# An antibody Fv against the mycofactocin chaperone MftB

The binder covered a patch of bacterial MftB made up of two helical stretches, the short loop joining them and a neighbouring lysine-bearing loop. Charged side chains surrounded leucines and isoleucines there, alongside exposed backbone.

Target sequence: MNDFTEFSSFRLAEGIQVRREKFGLLFYNYRGPRIYFVPSKKLIDDDFFDGKQTIGQLIDSIQSEHALPRKKIEHSLKTIFQTLEDKGLING

Starting heavy and light variable domains: VH: EVQLVESGGGLVQPGGSLRLSCAASGYTASYYNDNWVRQAPGKGLEWVGDIRHRTDKTNYNQNFKDRFTISRDKSKNTAYLQMNSLRAEDTAVYYCARLFYDDPRDELKYYWGQGTLVTVSS VL: DIQMTQSPSSLSASVGDRVTITCRASESISNGIDDQLNWFQQKPGKAPKLLIYSADKLQSGVPSRFSGSGSGTDFTLTISSLQPEDFATYYCHQYFLGEMAFGQGTKVEIK

Predicted complex (target, then binder):
């Protein structure tokens, strides 16, 4: 079980790159055929995965830009990060 | 609970400038956006631009970006719309609006002022 | 920029009628959390009033005869039984990713 708290942060897994696209983030292995797309629009910047920002800071940023319910932001991010972690694309 | 009051409207000649103010009072969330929206006589609502409370970042409807500037003064809880190079088609009622999500009440809050009339005429 | 197109531009109706207004976005406004599509009512000389937010959420104090539906690009406002105070202009509005757009409005008039 990959629970996170507001103090959690993430790094890209070894060998994984991320690129911002119009409708989300594209995770890929630089030299391999593994590709995974996260439909997040502009909610998550590709530089989030350097381990320096917490999830709480990301939630605050999203809420300040979009007037969204905090609990829905938390739920959406938990789902996204759980999926990325399960696929071995990020490490907490 | 939040009250917004626009001021600074009036009659101005083409090519002139005008600064509108939006003074806010009452309850204020930690995160909110202040918006300017205008409505020409007999026409629909048109978004002008906004300013983010937390970051002071601004966004503009591209039709206004080179002539209009949004700013604010935190100490006065007031947002401003500086309008330059005014044209007859800028004649409208200008509203300010503040929006934020009220997490305790689980509800979007969207407050409007009463509007201030800007008339651009020779 | 996202364009919001309402239909119809105007309509005439009687008290008690069911009224349906549609709003179409030029591209999906889903942000992965909810659809930030709002419906406003505006009466002459007054500021707009929020009726529906997040596509289908009824604002506090708004009568339950108002409802919203839809997702992605296609949204609907329904007034189940029109009342005399409901004769007004209605706007859809979105502020997806910090950009805002209004539909052109739908005027609801007495038949």
């Amino acid at each position: 079980m990959n629970d996170f708290t507001e103090f959690s942060s993430f790094r890209l897994a070894e060998g994984i790159q991320v690129r911002r696209e119009k409708f989300g983030l594209l995770f890929y292995n630089y030299r391999g055929p593994r590709i995974y797309f996260v439909p997040s629009k502009k909610l998550i910047d590709d530089d989030f995965f350097d381990g320096k920002q917490t999830i709480g800071q990301l939630i605050d940023s999203i809420q300040s830009e979009h007037a969204l319910p905090r609990k829905k932001i938390e739920h959406s991010l938990k789902t996204i990060f759980q999926t990325l972690e399960d696929k071995g694309l990020i490490n907490g | 609970e939040v009250q917004l009051v626009e001021s600074g409207g009036g009659l101005v000649q083409p090519g002139g400038s005008l600064r509108l103010s939006c003074a806010a009072s009452g309850y204020t969330a930690s995160y909110y956006n202040d918006n300017w929206v205008r409505q020409a006589p007999g026409k629909g609502l048109e978004w002008v631009g906004d300013i983010r409370h937390r970051t002071d970042k601004t966004n503009y409807n591209q039709n206004f970006k080179d002539r209009f500037t949004i700013s604010r003064d935190k100490s006065k809880n007031t947002a401003y719309l500086q309008m330059n190079s005014l044209r007859a088609e800028d004649t409208a009622v200008y509203y300010c609006a503040r929006l934020f999500y009220d997490d305790p009440r689980d509800e979007l809050k969207y407050y409007w002022g009463q509007g201030t009339l800007v008339t651009v005429s020779s | 920029d996202i364009q919001m197109t309402q239909s119809p531009s105007s309509l005439s109706a009687s008290v008690g009628d069911r009224v349906t207004i549609t709003c179409r976005a030029s591209e999906s406004i889903s942000n992965g959390i909810d659809d930030q599509l709002n419906w406003f009512q505006q009466k002459p000389g007054k500021a707009p009033k929020l009726l529906i937010y997040s596509a289908d959420k009824l604002q506090s104090g708004v009568p339950s005869r108002f409802s919203g539906s839809g997702s992605g690009t296609d949204f609907t406002l329904t007034i189940s039984s029109l009342q005399p105070e409901d004769f007004a202009t209605y706007y859809c509005h979105q502020y997806f990713l910090g950009e805002m757009a209004f539909g052109q409005g739908t005027k609801v008039e007495i038949k």

Residues are numbered sequentially along each chain, without an antibody numbering scheme. All structures and binding effects here were computed, and only experiments could confirm them. Each trial was built on and compared with the working design, the best found up to that point.

## The helices and their flanking loops

Trial 1, heavy R52Q + light I33N + light F96W, was predicted to bind far more loosely. Heavy Arg52 had formed a salt bridge with target Glu65, light Ile33 had nestled among target Leu43, Leu68, Lys72 and Ile73, and light Phe96 had leaned on target Lys41. The variant could not be placed reliably. A polar asparagine probably suited the greasy Ile33 site poorly, but the substitutions were not tested separately.

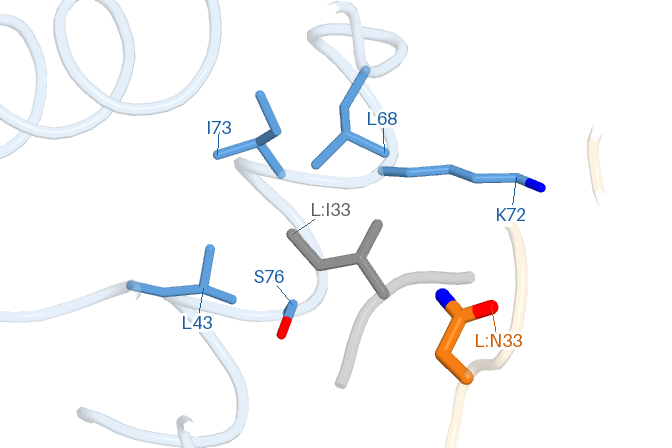
Light I33N, overlaid on the earlier pose, is shown near target Leu43, Leu68, Lys72 and Ile73, with the old side chain gray, the new one orange and target residues blue. These views use one predicted model apiece and draw its polar contacts as dashes; the text follows the consensus of the predictions, so the two can differ.

Following heavy D103V in trial 2, the binder was expected to hold the target much less tightly. In CDR-H3, Asp103 had hydrogen-bonded to target Gln63 and the backbone of target Arg70. Valine's side chain can make neither bond, and no convincing complex emerged. This single substitution suggested that Asp103 was a polar anchor.

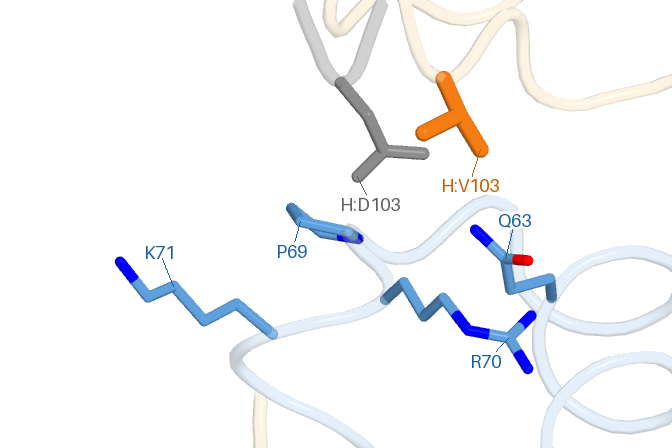
Heavy D103V is shown with target Gln63, Pro69, Arg70 and Lys71.

With heavy R54N + heavy F100V + light L97N in trial 3, predicted binding fell sharply. Heavy Arg54 had only grazed target Asp60 and Ser64, and heavy Phe100 target Ala67, while light Leu97 had rested against target Lys42 and His66. The binding mode became uncertain. Lost leucine packing or altered loop shapes could have been responsible.

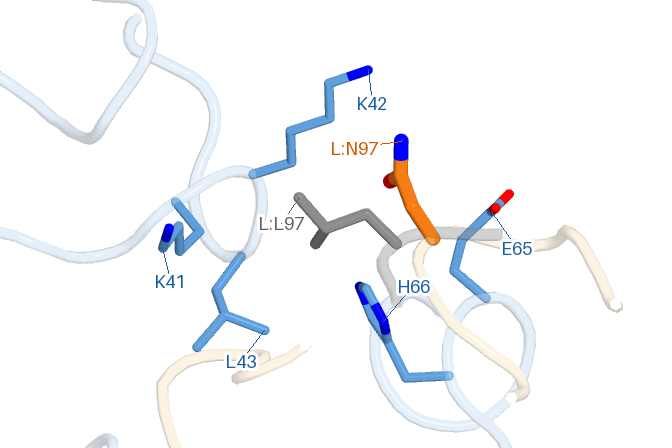
Light L97N is shown with target Lys41, Lys42, Leu43, Glu65 and His66.

Trial 4, heavy L99P + light S30T + light L97V, was classed as strongly reducing predicted affinity. Heavy Leu99 had lain against target Ala67, and light Ser30 had brushed target Lys41. Again no dependable pose was found. Proline may have distorted CDR-H3, or valine may have lacked the reach of light Leu97.

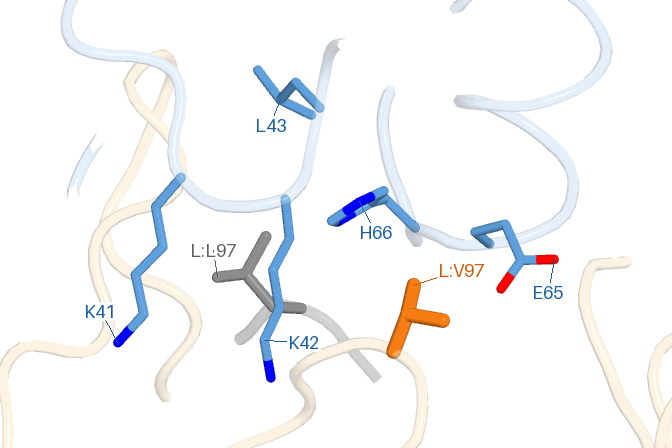
Light L97V is shown with target Lys41, Lys42, Leu43, Glu65 and His66.

For heavy D103Y + light S28R + light K57R in trial 5, modelled binding was far looser. The heavy Asp103 carboxylate was removed, and arginines replaced light Ser28, near target Lys41, and light Lys57, already close to the like charge of target Lys72. The variant had no well-defined placement. Losing the aspartate may have sufficed, as in trial 2, with charge repulsion possibly contributing.

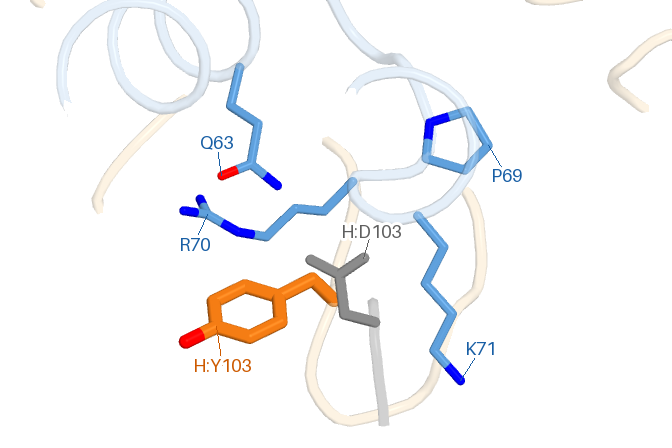
Heavy D103Y is shown with target Gln63, Pro69, Arg70 and Lys71.

## The light-chain loops around target Pro39, Lys41 and Ala67

After light S30Y in trial 6, the binder was predicted to bind more tightly, and this became the working design. Where serine had skimmed target Lys41, tyrosine packed on target Pro39, a pairing that suits aromatic rings. Light Gly32 traded its hydrogen bond to target Ser76 for a backbone bond to Pro39, and light Glu99 gained a salt bridge with Lys41. Light Gln36 took over from light Tyr95 in bonding to the target Ala67 backbone, and the like-charge approach of light Lys57 to target Lys72 disappeared. The benefit probably came from this wider resettling as well as the ring.

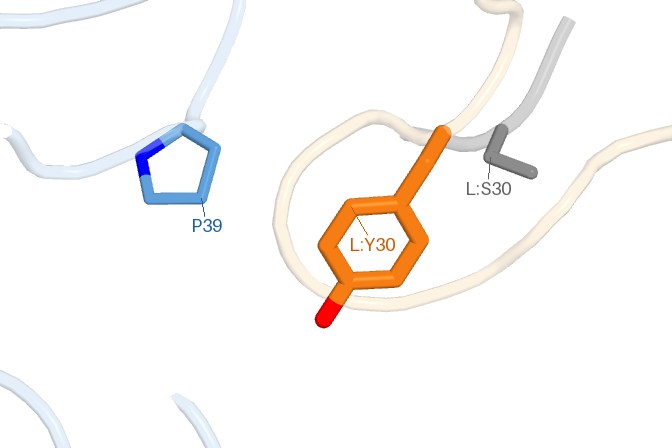
Light S30Y is shown with target Pro39.

In the presence of light E99N, in trial 7, computed binding was diminished. Glutamate had paired with target Lys41, whereas the shorter, neutral asparagine made no lasting contact. Light Glu27, Tyr30 and Asn31 also lost their packing on target Phe23, Pro39 and Lys41, respectively, suggesting that the salt bridge had helped seat CDR-L1.

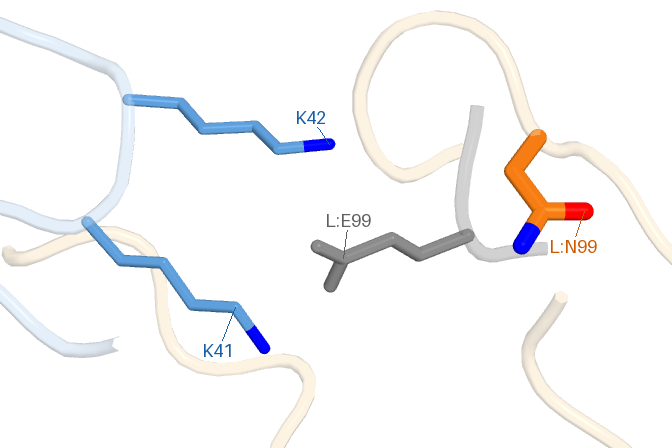
Light E99N is shown with target Lys41 and Lys42.

Trial 8, light Y95A, was classed as roughly neutral for predicted affinity and was not kept. Tyr95 had bonded to the target backbone in the starting design, but by now it only grazed target Ala67. Alanine made no stable contact, so apparently little was lost.

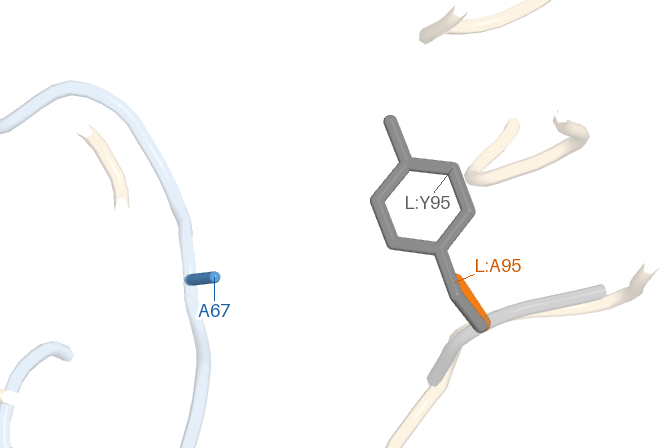
Light Y95A is shown with target Ala67.

Trial 9, light Y30I + G32F + D34E, was predicted to bind about as well as the working design, which stayed in place. Light Ile30 gave up the packing on target Pro39 and only brushed Lys41. Light Phe32 lost the backbone bond to Pro39 but bonded to target Ser76 and spread over a largely hydrophobic patch including Leu43, Ile44, Leu77 and Ile80. Light Glu34 kept the aspartate's packing on target Leu68 and salt bridge with Lys72. Gains and losses may have cancelled.

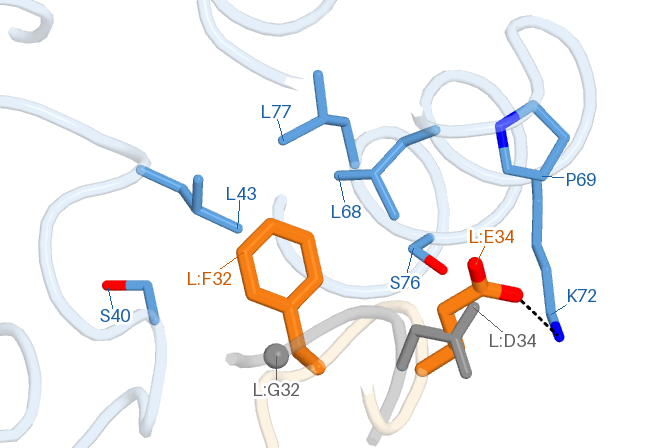
Light G32F + D34E is shown with target Ser40, Leu43, Leu68, Pro69, Lys72, Ser76 and Leu77.

Following light Q36D in trial 10, binding was expected to be less tight. Glutamine had reached the backbone of target Ala67 and lain against Leu68, while aspartate kept no steady contact. Being shorter and unable to donate a side-chain hydrogen bond, it probably could not fill that role. CDR-L1 also lost its hold on target Pro39, which new polar contacts to Lys41 evidently did not offset.

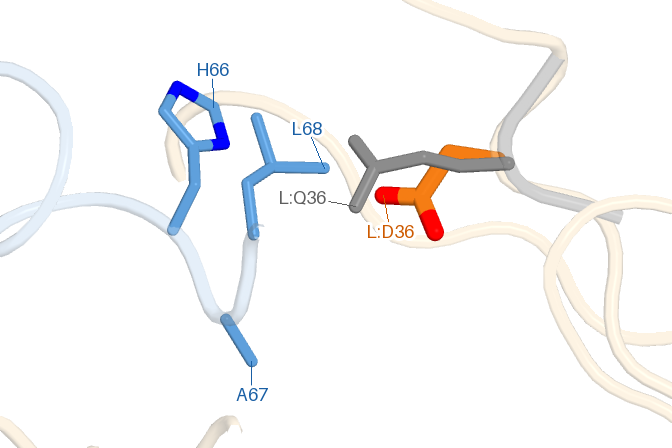
Light Q36D is shown with target His66, Ala67 and Leu68.

## The helix edge and the surface around target Phe23 and Lys41

With heavy L99Y + heavy D103N + light F96T in trial 11, predicted binding weakened. Heavy Tyr99 still packed on target Ala67. Heavy Asn103 kept the bond to the target Arg70 backbone but lost the one to Gln63. Light Phe96 had covered target Lys41, Leu43 and His66, whereas threonine scarcely reached His66, and several CDR-L1 contacts also went. The losses at heavy 103 and light 96 were both plausible causes.

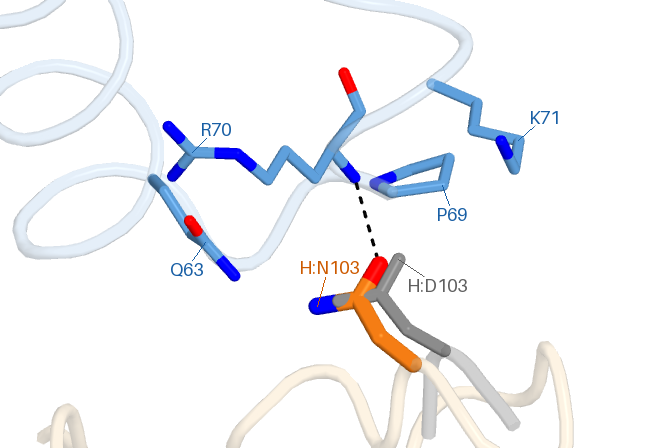
Heavy D103N is shown with target Gln63, Pro69, Arg70 and Lys71.

Trial 12, heavy Y31F + heavy R52A + light E27Y, was classed as enhancing predicted affinity and became the working design. Heavy Phe31 packed on target Gln63 and Ser64 as tyrosine had. Heavy Ala52 gave up the salt bridge with target Glu65, while heavy Asn33 gained a bond to that residue's backbone, perhaps because there was more room. Light Tyr27 lost the salt bridge with target Lys22 but kept the packing on Phe23, a natural partner for a ring. Light Gln94 also gained a hydrogen bond to target Lys41. No substitution could be credited alone, but both lost salt bridges were dispensable in this combination.

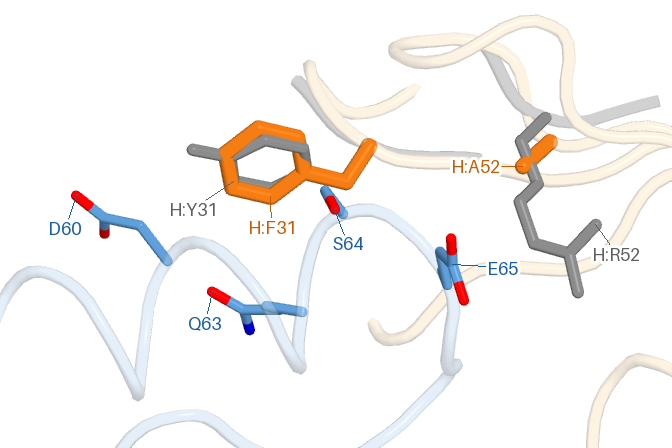
Heavy Y31F + R52A is shown with target Asp60, Gln63, Ser64 and Glu65.

For light Y27M in trial 13, modelled binding was looser. Methionine still lay against target Phe23, so that contact alone did not explain the result. Light Ile33 lost its packing on target Ile62, light Asp34 its packing on Leu68, and light Gln94 its bond to Lys41. The rigid ring may have positioned the loops better than a flexible chain.

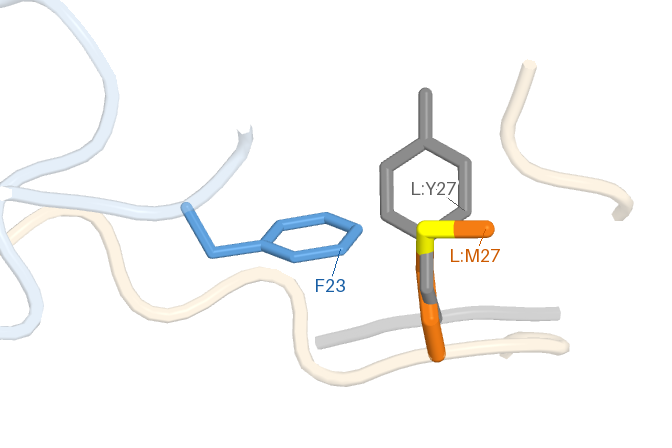
Light Y27M is shown with target Phe23.

After heavy F100L + light D34Y + light F96D in trial 14, the binder was expected to bind far less tightly. Heavy Leu100, like phenylalanine, only skimmed target Ala67. Light Tyr34 touched target Lys72 but lost the salt bridge and the packing on Leu68. Light Asp96 gained a salt bridge with target Lys41 while leaving Leu43 and His66, and heavy Asp103 lost its bonds to target Gln63 and Arg70. The new charge pair apparently could not repay these losses.

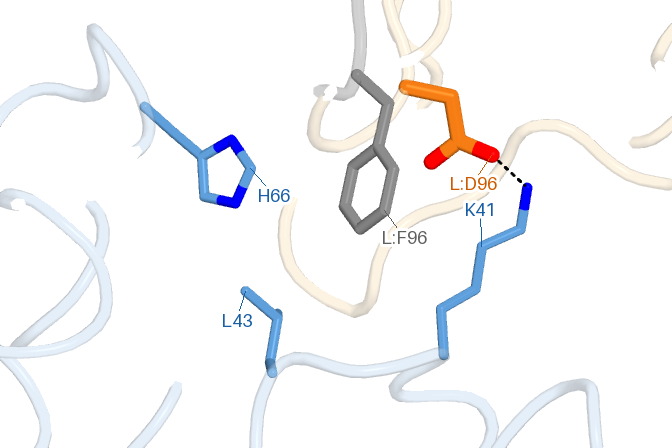
Light F96D is shown with target Lys41, Leu43 and His66.

In the presence of heavy A52Y + light Y30G + light Q94D, in trial 15, computed binding was greatly diminished. Heavy Ala52 had sat lightly beside target Ser64 and Glu65, light Tyr30 had packed on target Pro39, and light Gln94 had bonded to target Lys41. No trustworthy pose resulted. Crowding at heavy 52 or the missing ring at light 30 were possible, untested explanations.

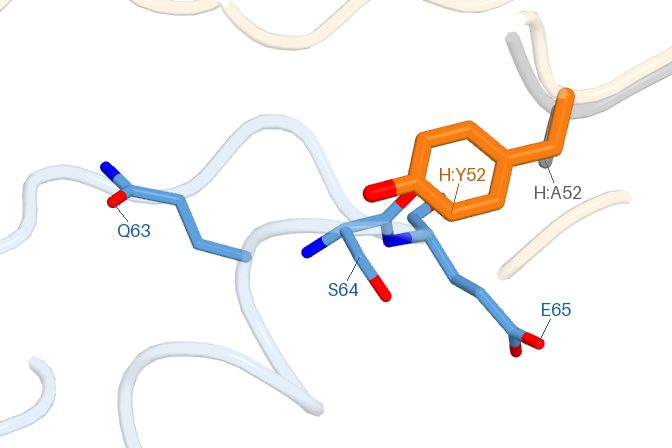
Heavy A52Y, overlaid on the earlier pose, is shown with target Gln63, Ser64 and Glu65.

## The interface as a whole

The best design came from trial 12 and carried heavy Y31F + R52A and light E27Y + S30Y. It was predicted to bind far better than the start, with moderate confidence in its modelled interface.

Final sequence: VH: EVQLVESGGGLVQPGGSLRLSCAASGYTASFYNDNWVRQAPGKGLEWVGDIAHRTDKTNYNQNFKDRFTISRDKSKNTAYLQMNSLRAEDTAVYYCARLFYDDPRDELKYYWGQGTLVTVSS VL: DIQMTQSPSSLSASVGDRVTITCRASYSIYNGIDDQLNWFQQKPGKAPKLLIYSADKLQSGVPSRFSGSGSGTDFTLTISSLQPEDFATYYCHQYFLGEMAFGQGTKVEIK

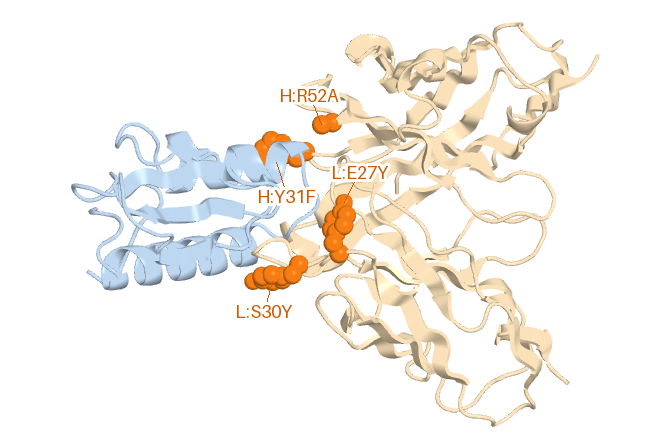
The final complex is shown with the target pale blue, the binder pale orange and the side chains that differ from the start as orange spheres.

The predictions favored a hydrophobic centre held in place by specific polar contacts. Light Ile33 sat among target Leu43, Ile62, Leu68 and Ile73, light Phe96 covered Lys41, Leu43 and His66, and heavy Leu99 and Tyr101 lay along target Ala67 to Pro69. These roles rested on modelled contacts and, at most, combined substitutions.

Single substitutions gave firmer support to aspartate at heavy 103 for target Gln63 and Arg70, glutamine at light 36 for the Ala67 backbone, glutamate at light 99 for Lys41, and tyrosines at light 27 and 30 for Phe23 and Pro39. An acid at light 34 suited target Lys72, while light 95 and heavy 52 tolerated alanine in the settings tried. The predictions argued against removing the heavy 103 carboxylate, shortening the polar side chains at light 36 and 99, or putting small polar residues in place of hydrophobic ones at light 33 and 96.